# Side-chain replacements in a minibinder against an archaeal hydroxyacylglutathione hydrolase

The target was an archaeal hydroxyacylglutathione hydrolase, a protein of the metallo-β-lactamase fold. The site spanned its C-terminal helix and a neighboring group of loops, and the binder was a 64-residue miniprotein. All structures here were predicted, and every judgment of binding was computed from their interfaces rather than measured.

Target sequence: MRIRDGVYWYKEKGLFDANTYVIRDELTVLIDPGFEIYLGLRLEEMEEDGINAVDIDLITLTHLHPDHCNATAALKDISGAKVALHPSQMEYLDIMLEEVSRVLGVGTGPKFVVDSVLDENLSIGDTELRIVHTPGHSPGSVCFYVSAEKILICGDLVFEKSIGRTDLPFGNKEELEKSINKISALDTELLLPGHGAIIEGRSNVKRNYEFITECLDRHSRIFQ

Starting binder: MDEILERIAEALQRSFEERLERIRKRAEEEGETIKITKIEDDGSISYRVIFEDGEFIDFFLRRI

The two are predicted to dock like this:
């Protein structure tokens, strides 16, 4: 579903899936391909919007949890896209998937080839994505910020009236809280989380951060 | 339904119940009263942790 010029949202389809976002300019970038079992349905929705699998130039990730990255290898094979990861994701690539899969009692999924390492910015034409390291949910968690349009793709940092969990392997509550405070300083008109509803409007985004941070300020010692 | 999805569903349920129990234990240790309410909305299941001051935060079974 197109939500802005060159910006598309494909809702999570079921158990163990995530929201997929596509940013389209001269290059087409897909963020978080989700779980492989739902990839066919997602590709059908993309085709309805005029985006074929072969049109995808780059696959990248908000973080290395299987519900976001499991379909990466399959999508790369279908599309011919390159895979690009943030340096923090490269450090944890194999161990993150092993440990999360072990705790959940599921397989790691197919390995994928990483073609390049992302820097602080990604240019896809006139559109510039700033990449912000926001650890806590996982050590390799990042946000993608489209500063010109005030769009934040935040993975599992925050959701509508909720936060990312920190109790899976390599999670850190203190780091999550610091990352939320850091990212909440960005002027954001459209918040695109890894799960659940998008948040539209500068006031609505601000109220969501205030709701979360007030709860954490009073009650964070209870959460882990 | 795929056998893998059933195993994932069981693992998610177990992990989530353990997380809620840790929250209850921590609240008791801190002397803080909480209420945990199940919310079902369009087939989605979440749990709302409600504090005495009326503030809350939602936790979702399906969010890894």

The binder's first helix ran from target I37, L15 and F16, past R165 and D167, to I222 and F223. Its second and third strands faced the target's C-terminal helix, and its tail reached toward target H65 and H137. Replacements always refer to the binder, and each variant was built on, and compared with, the best design so far.

## The third strand, the tail and their neighbors

F59S was likely a setback for predicted binding. Binder F59, on the third strand, had packed against target F223, whereas serine made no lasting contact. Binder V49 came to touch F223, but the salt bridge from binder E32 to target R221 disappeared. A small polar side chain probably could not replace the nonpolar surface of the ring.

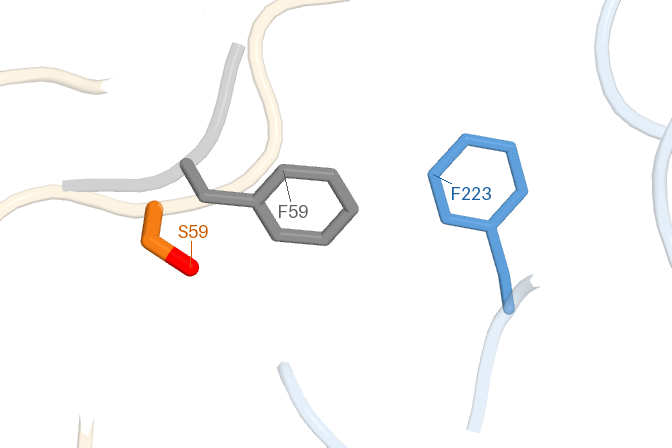
F59S beside target F223, with the old side chain in gray, the new one in orange and the target's residues in blue. These views use one predicted model apiece and draw its polar contacts as dashes; the text counts only contacts that most of the models share.

Predicted binding after S15A/R63Y remained comparable. Alanine gave up the hydrogen bond from binder S15, in the first helix, to target R165. In the tail, tyrosine kept the packing of R63 on target F159 and H195 and also reached G196. Neither the hydrogen bond nor the positive charge seemed essential, although a loss and a gain could have canceled. The starting design was kept.

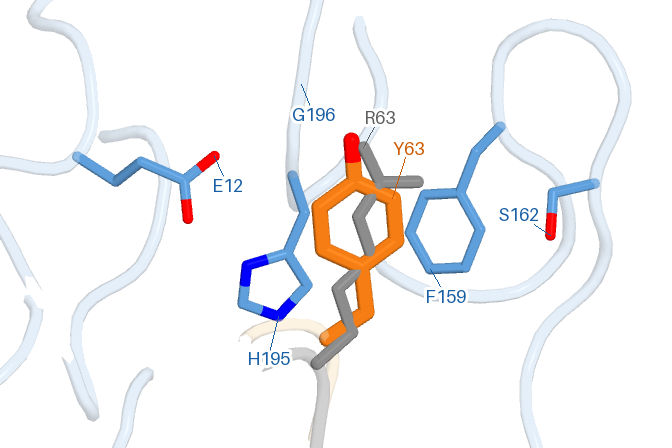
R63Y among target E12, F159, S162, H195 and G196.

The R22N/R63L variant's predicted affinity was far lower than that of the best design so far. Binder R22, in the first helix, had formed a salt bridge with target D167, which the short, neutral asparagine could not reproduce. Leucine replaced the arginine lying on target F159 and H195. The variant could not be placed reliably on the target, so the contacts did not show which replacement mattered.

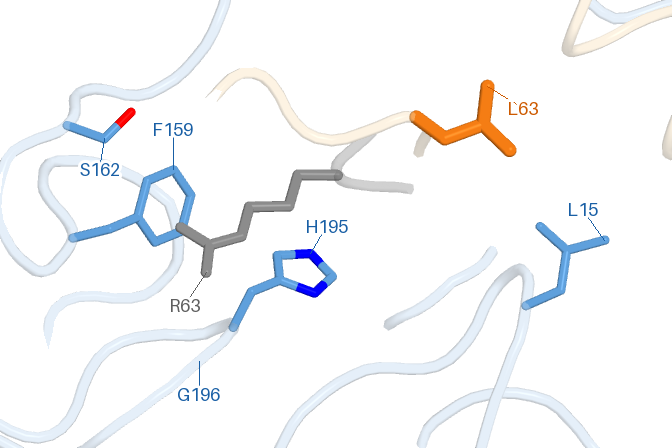
R63L near target F159, H195 and G196, with the variant laid onto the earlier design's pose.

E30R/F59S/R63K was likely a step back in modelled binding, and its placement was also uncertain. E30R put a positive charge where the binder's helix had formed a salt bridge with target R221. F59S again removed the ring beside target F223, while R63K kept the charge near target F159 and H195. Repulsion was plausible, but F59S had already been unfavorable alone.

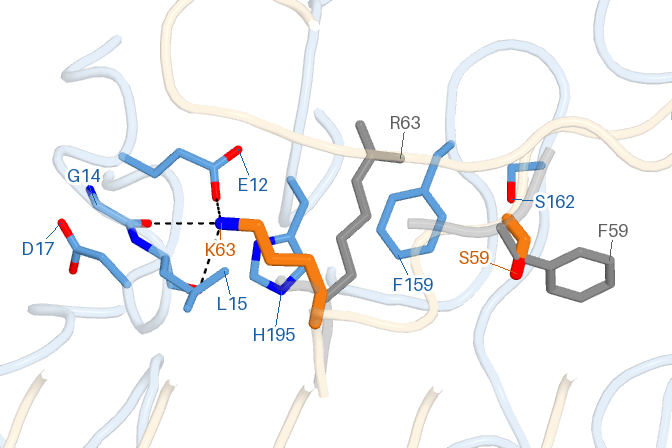
R63K and F59S, with target residues including L15, F159, S162 and H195.

Computed binding after R26N/I64V stayed about the same. Asparagine packed on target I222 as the helix's arginine had. At the binder's terminus, valine preserved the packing on target F16, H65, D67 and L104 and the backbone hydrogen bonds to H65 and H137. Binder E32 and D53 lost polar contacts with target R221 and H219, respectively. The shorter side chains appeared adequate, but were not carried forward.

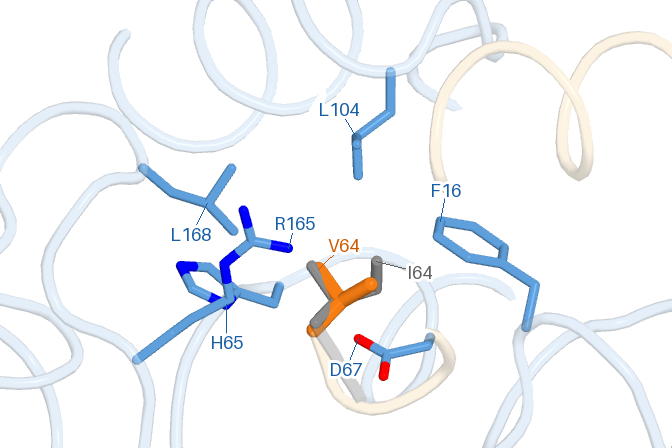
I64V among target F16, H65, D67, L104, R165 and L168.

## The strands against the target's C-terminal helix

The F51W/F56G/F60Y variant seemingly had lower predicted affinity, and no dependable pose emerged. Binder F51 had sat among target C215, H219, I222 and F223, binder F56 on target K161 and F211, and binder F60 on target S162. Tryptophan may have crowded the first site, and glycine would both remove packing and tend to weaken the strand. These effects could not be separated from that of the tyrosine.

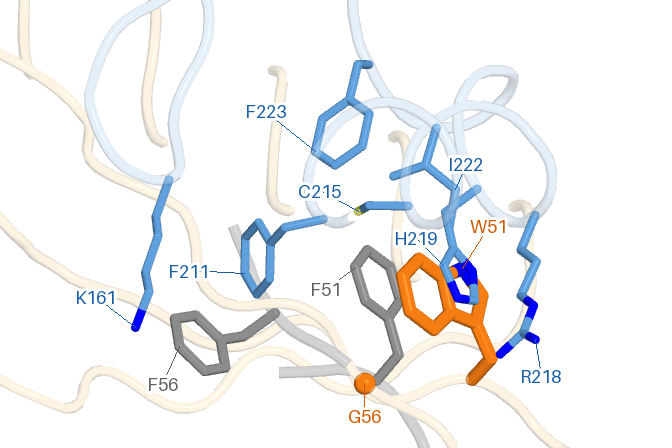
F51W and F56G near target K161, F211, C215, H219, I222 and F223, with the variant laid onto the earlier design's pose.

I57L was likely a large improvement in predicted binding. On the third strand, isoleucine had touched target S162, I163, C215 and F223. Leucine left S162, kept the rest and reached target F211 and I212. The two side chains are isomers, but leucine branches farther from the backbone, which probably let it extend into this hydrophobic patch. This variant became the best design so far.

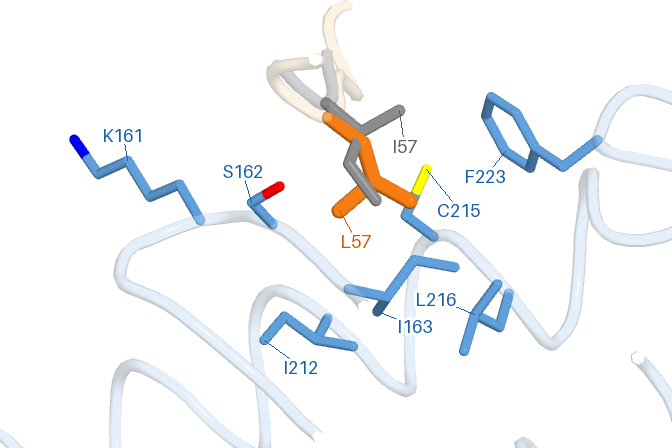
I57L among target S162, I163, I212, C215, L216 and F223.

Modelled binding after F51P/R63Q deteriorated sharply, and the binder shifted on the target. Proline lost the packing of F51 on target C215, H219, I222 and F223 and only grazed R218. Glutamine held no stable contact where R63 had lain on target F159 and H195. Proline lacks a backbone NH and may have distorted the second strand, though the tail replacement could also have contributed.

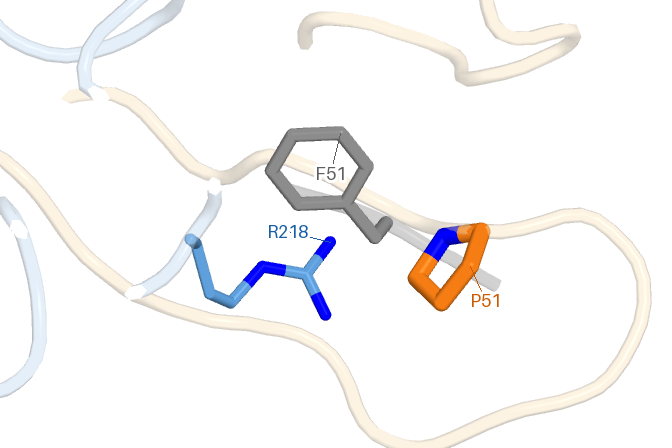
F51P near target R218, with the old binder laid onto the new pose.

## The first helix and the surrounding contacts

The R19F/R62D variant's predicted affinity was higher than that of the best design so far. Binder R19 had formed a salt bridge with target D167 but also sat close to the like-charged R165. Phenylalanine packed on both without that repulsion, and aromatic rings can stack favorably on arginine. In the tail, aspartate lost the packing of R62 on target L15 and approached the like-charged target E12. Position 19 was therefore the more plausible source of the gain, though it was not isolated. Both replacements were carried forward.

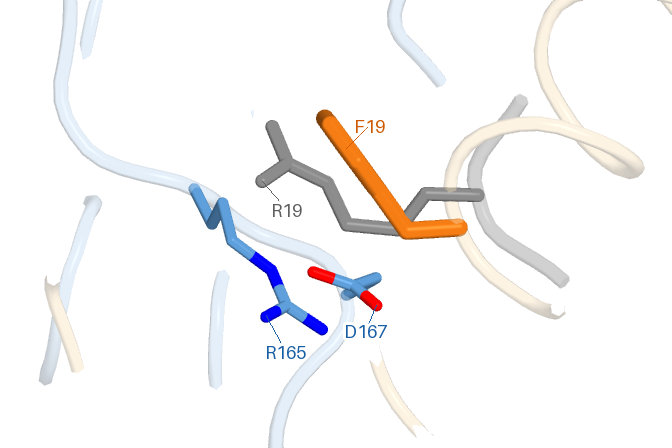
R19F beside target R165 and D167.

F51L/I64V was likely a wash for computed binding. Leucine on the second strand lost target C215 but still packed on H219, I222 and F223, and valine kept the terminal isoleucine's contacts. Position 51 apparently could manage with a nonpolar side chain that was not aromatic. Neither replacement was retained.

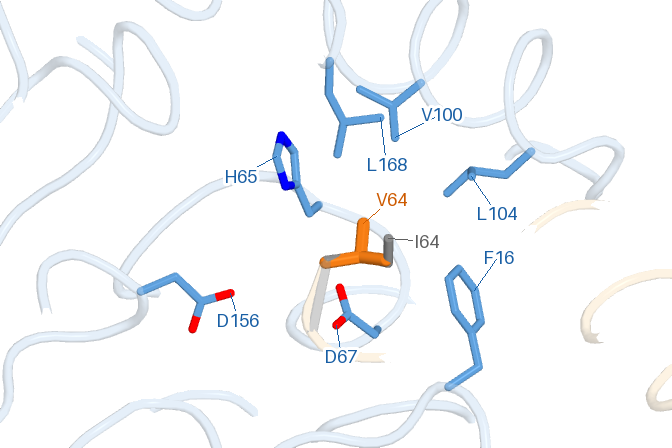
I64V among target F16, H65, D67, V100, L104, D156 and L168.

Predicted binding after I23M deteriorated. From the binder's helix, isoleucine had packed on target I222 and F223, while methionine only brushed them. Binder E30 also lost its packing on I222. The compact, branched side chain probably filled this spot better than a longer, flexible one of similar hydrophobicity.

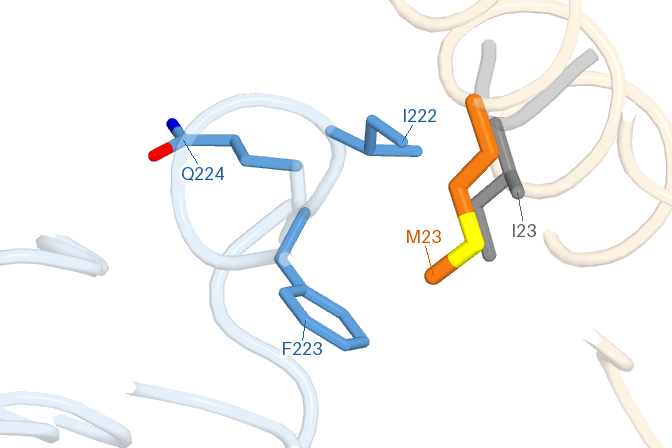
I23M beside target I222, F223 and Q224.

The A9V/R14M variant's expected affinity was much lower. Valine packed on target L15, which alanine had scarcely reached, and position 14 made no lasting contact before or after. Binder L12 gained packing on target L104, but binder L5 lost target I37 and binder I8 lost target L15 and F35. The added bulk, or valine's weaker helix propensity, may have displaced the start of the helix, although an indirect effect of R14M remained possible.

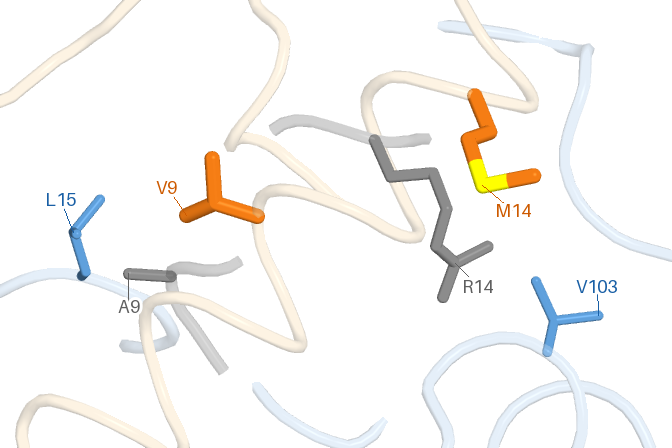
A9V and R14M, with target L15 and V103.

F60Y/L61M likely made little difference to predicted binding. Both positions lay in the binder's tail. Before and after, residue 60 only skimmed target S162, and residue 61 target L15 and R165. Such marginal contacts probably left little for conservative replacements to change, and the pair was not kept.

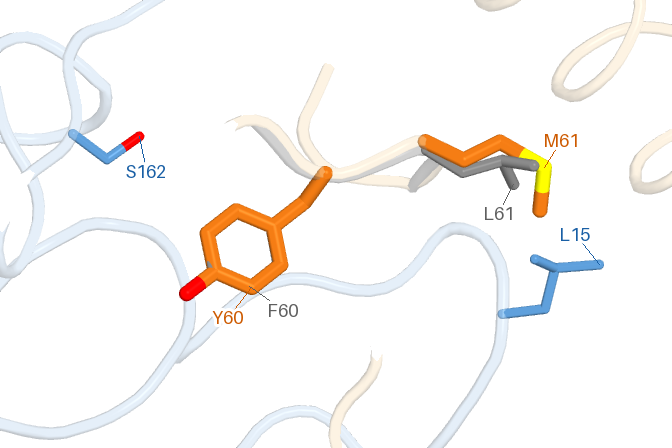
F60Y and L61M, with target L15 and S162.

Computed binding after A11Q/L12V/A27I fell steeply, and the variant's position on the target became uncertain. In the binder's helix, A11 had packed on target L104 and L12 on target L15 and F16, while A27 had lightly touched target I222. Glutamine and isoleucine may have been too bulky, or valine too short, but the contacts could not distinguish these possibilities.

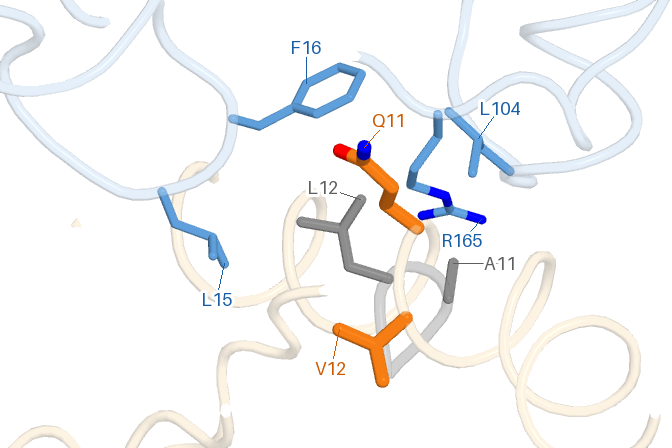
A11Q and L12V near target L15, F16, L104 and R165, with the variant laid onto the earlier design's pose.

The F19K variant seemingly had lower predicted affinity than the best design so far. Lysine still packed on target D167 but lost the ring's contact with R165, and binder I23 lost target F223. This single replacement supported the earlier reading of position 19: beside target R165, a neutral ring appeared to suit better than a positive charge, even with D167 nearby.

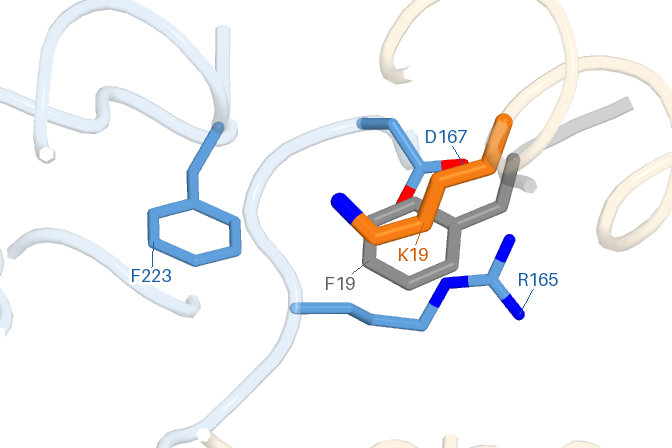
F19K with target R165, D167 and F223.

## The polar rim of the target's C-terminal helix

R26N/E55H/I64V was likely an improvement in modelled binding. On the third strand, E55 had formed a salt bridge with target R218 but lay near the like-charged E214. Histidine packed on target E214, C215, R218 and H219. Binder R26 had hydrogen-bonded to target Q224 and the backbone of R221, whereas asparagine bonded to the backbones of I222 and Q224. The terminal valine kept its packing on target F16, L104 and L168, though not on H65 and D67.

Because R26N/I64V had been neutral earlier, relief of repulsion and broader packing at position 55 were a plausible explanation. That comparison involved a different parent design, however, so it did not isolate E55H. All three replacements were carried forward.

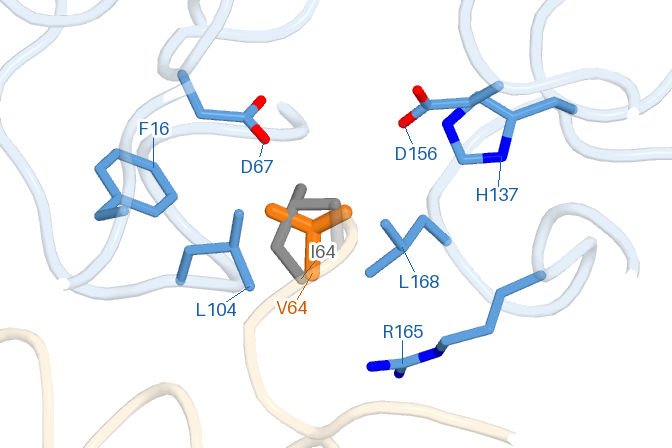
I64V among target F16, D67, L104, H137, D156, R165 and L168.

Predicted binding after F16W/E32N/F56I deteriorated greatly. In the binder's loop, E32 had hydrogen-bonded to target H219, formed a salt bridge with R221 and packed on I222, while asparagine only grazed I222. Isoleucine lost the packing of F56 on target K161 and hardly reached F211. Tryptophan at binder position 16 packed more fully on target R165 than phenylalanine had, but binder F19 lost that contact. Any of these losses could have contributed.

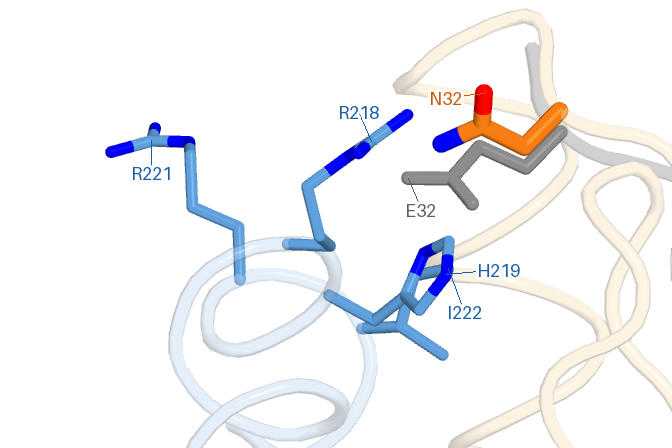
E32N near target R218, H219, R221 and I222.

## The resulting interface

The best design overall carried R19F/R26N/E55H/I57L/R62D/I64V. Its predicted binding was far better than that of the start, and its interface was modelled with confidence.

Final binder: MDEILERIAEALQRSFEEFLERIRKNAEEEGETIKITKIEDDGSISYRVIFEDGHFLDFFLDRV

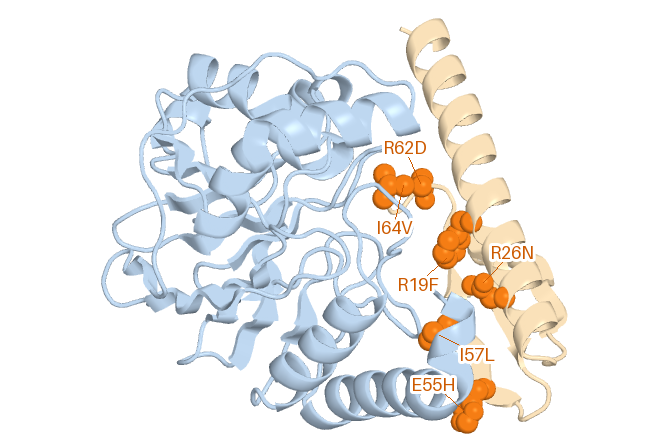
The final complex, with the target in pale blue, the binder in pale orange and the side chains that differ from the start as orange spheres.

Above all, the predictions favored well-fitted nonpolar side chains around target I163, I212, C215, I222 and F223. Single replacements supported leucine over isoleucine at binder position 57, isoleucine over methionine at 23 and phenylalanine over serine at 59. Phenylalanine or leucine appeared to serve at 51. Beside target R165 and D167, a ring at binder position 19 was preferred to lysine.

Evidence from combined replacements was less direct. It favored keeping binder I8, A11 and L12 against target L15, F16 and L104, binder F56 against target K161 and F211, and binder E30 and E32 near target R221. Histidine appeared to suit binder position 55, by target E214 and R218. In the tail, arginine or tyrosine at 63 and isoleucine or valine at 64 were tolerated.

The predictions argued against a positive charge at binder position 19 and, more tentatively, against proline or glycine in the contacting strands and extra bulk early in the helix. Similar chemistry alone was a poor guide, since the computed interface also depended on where each side chain branched and how far it reached.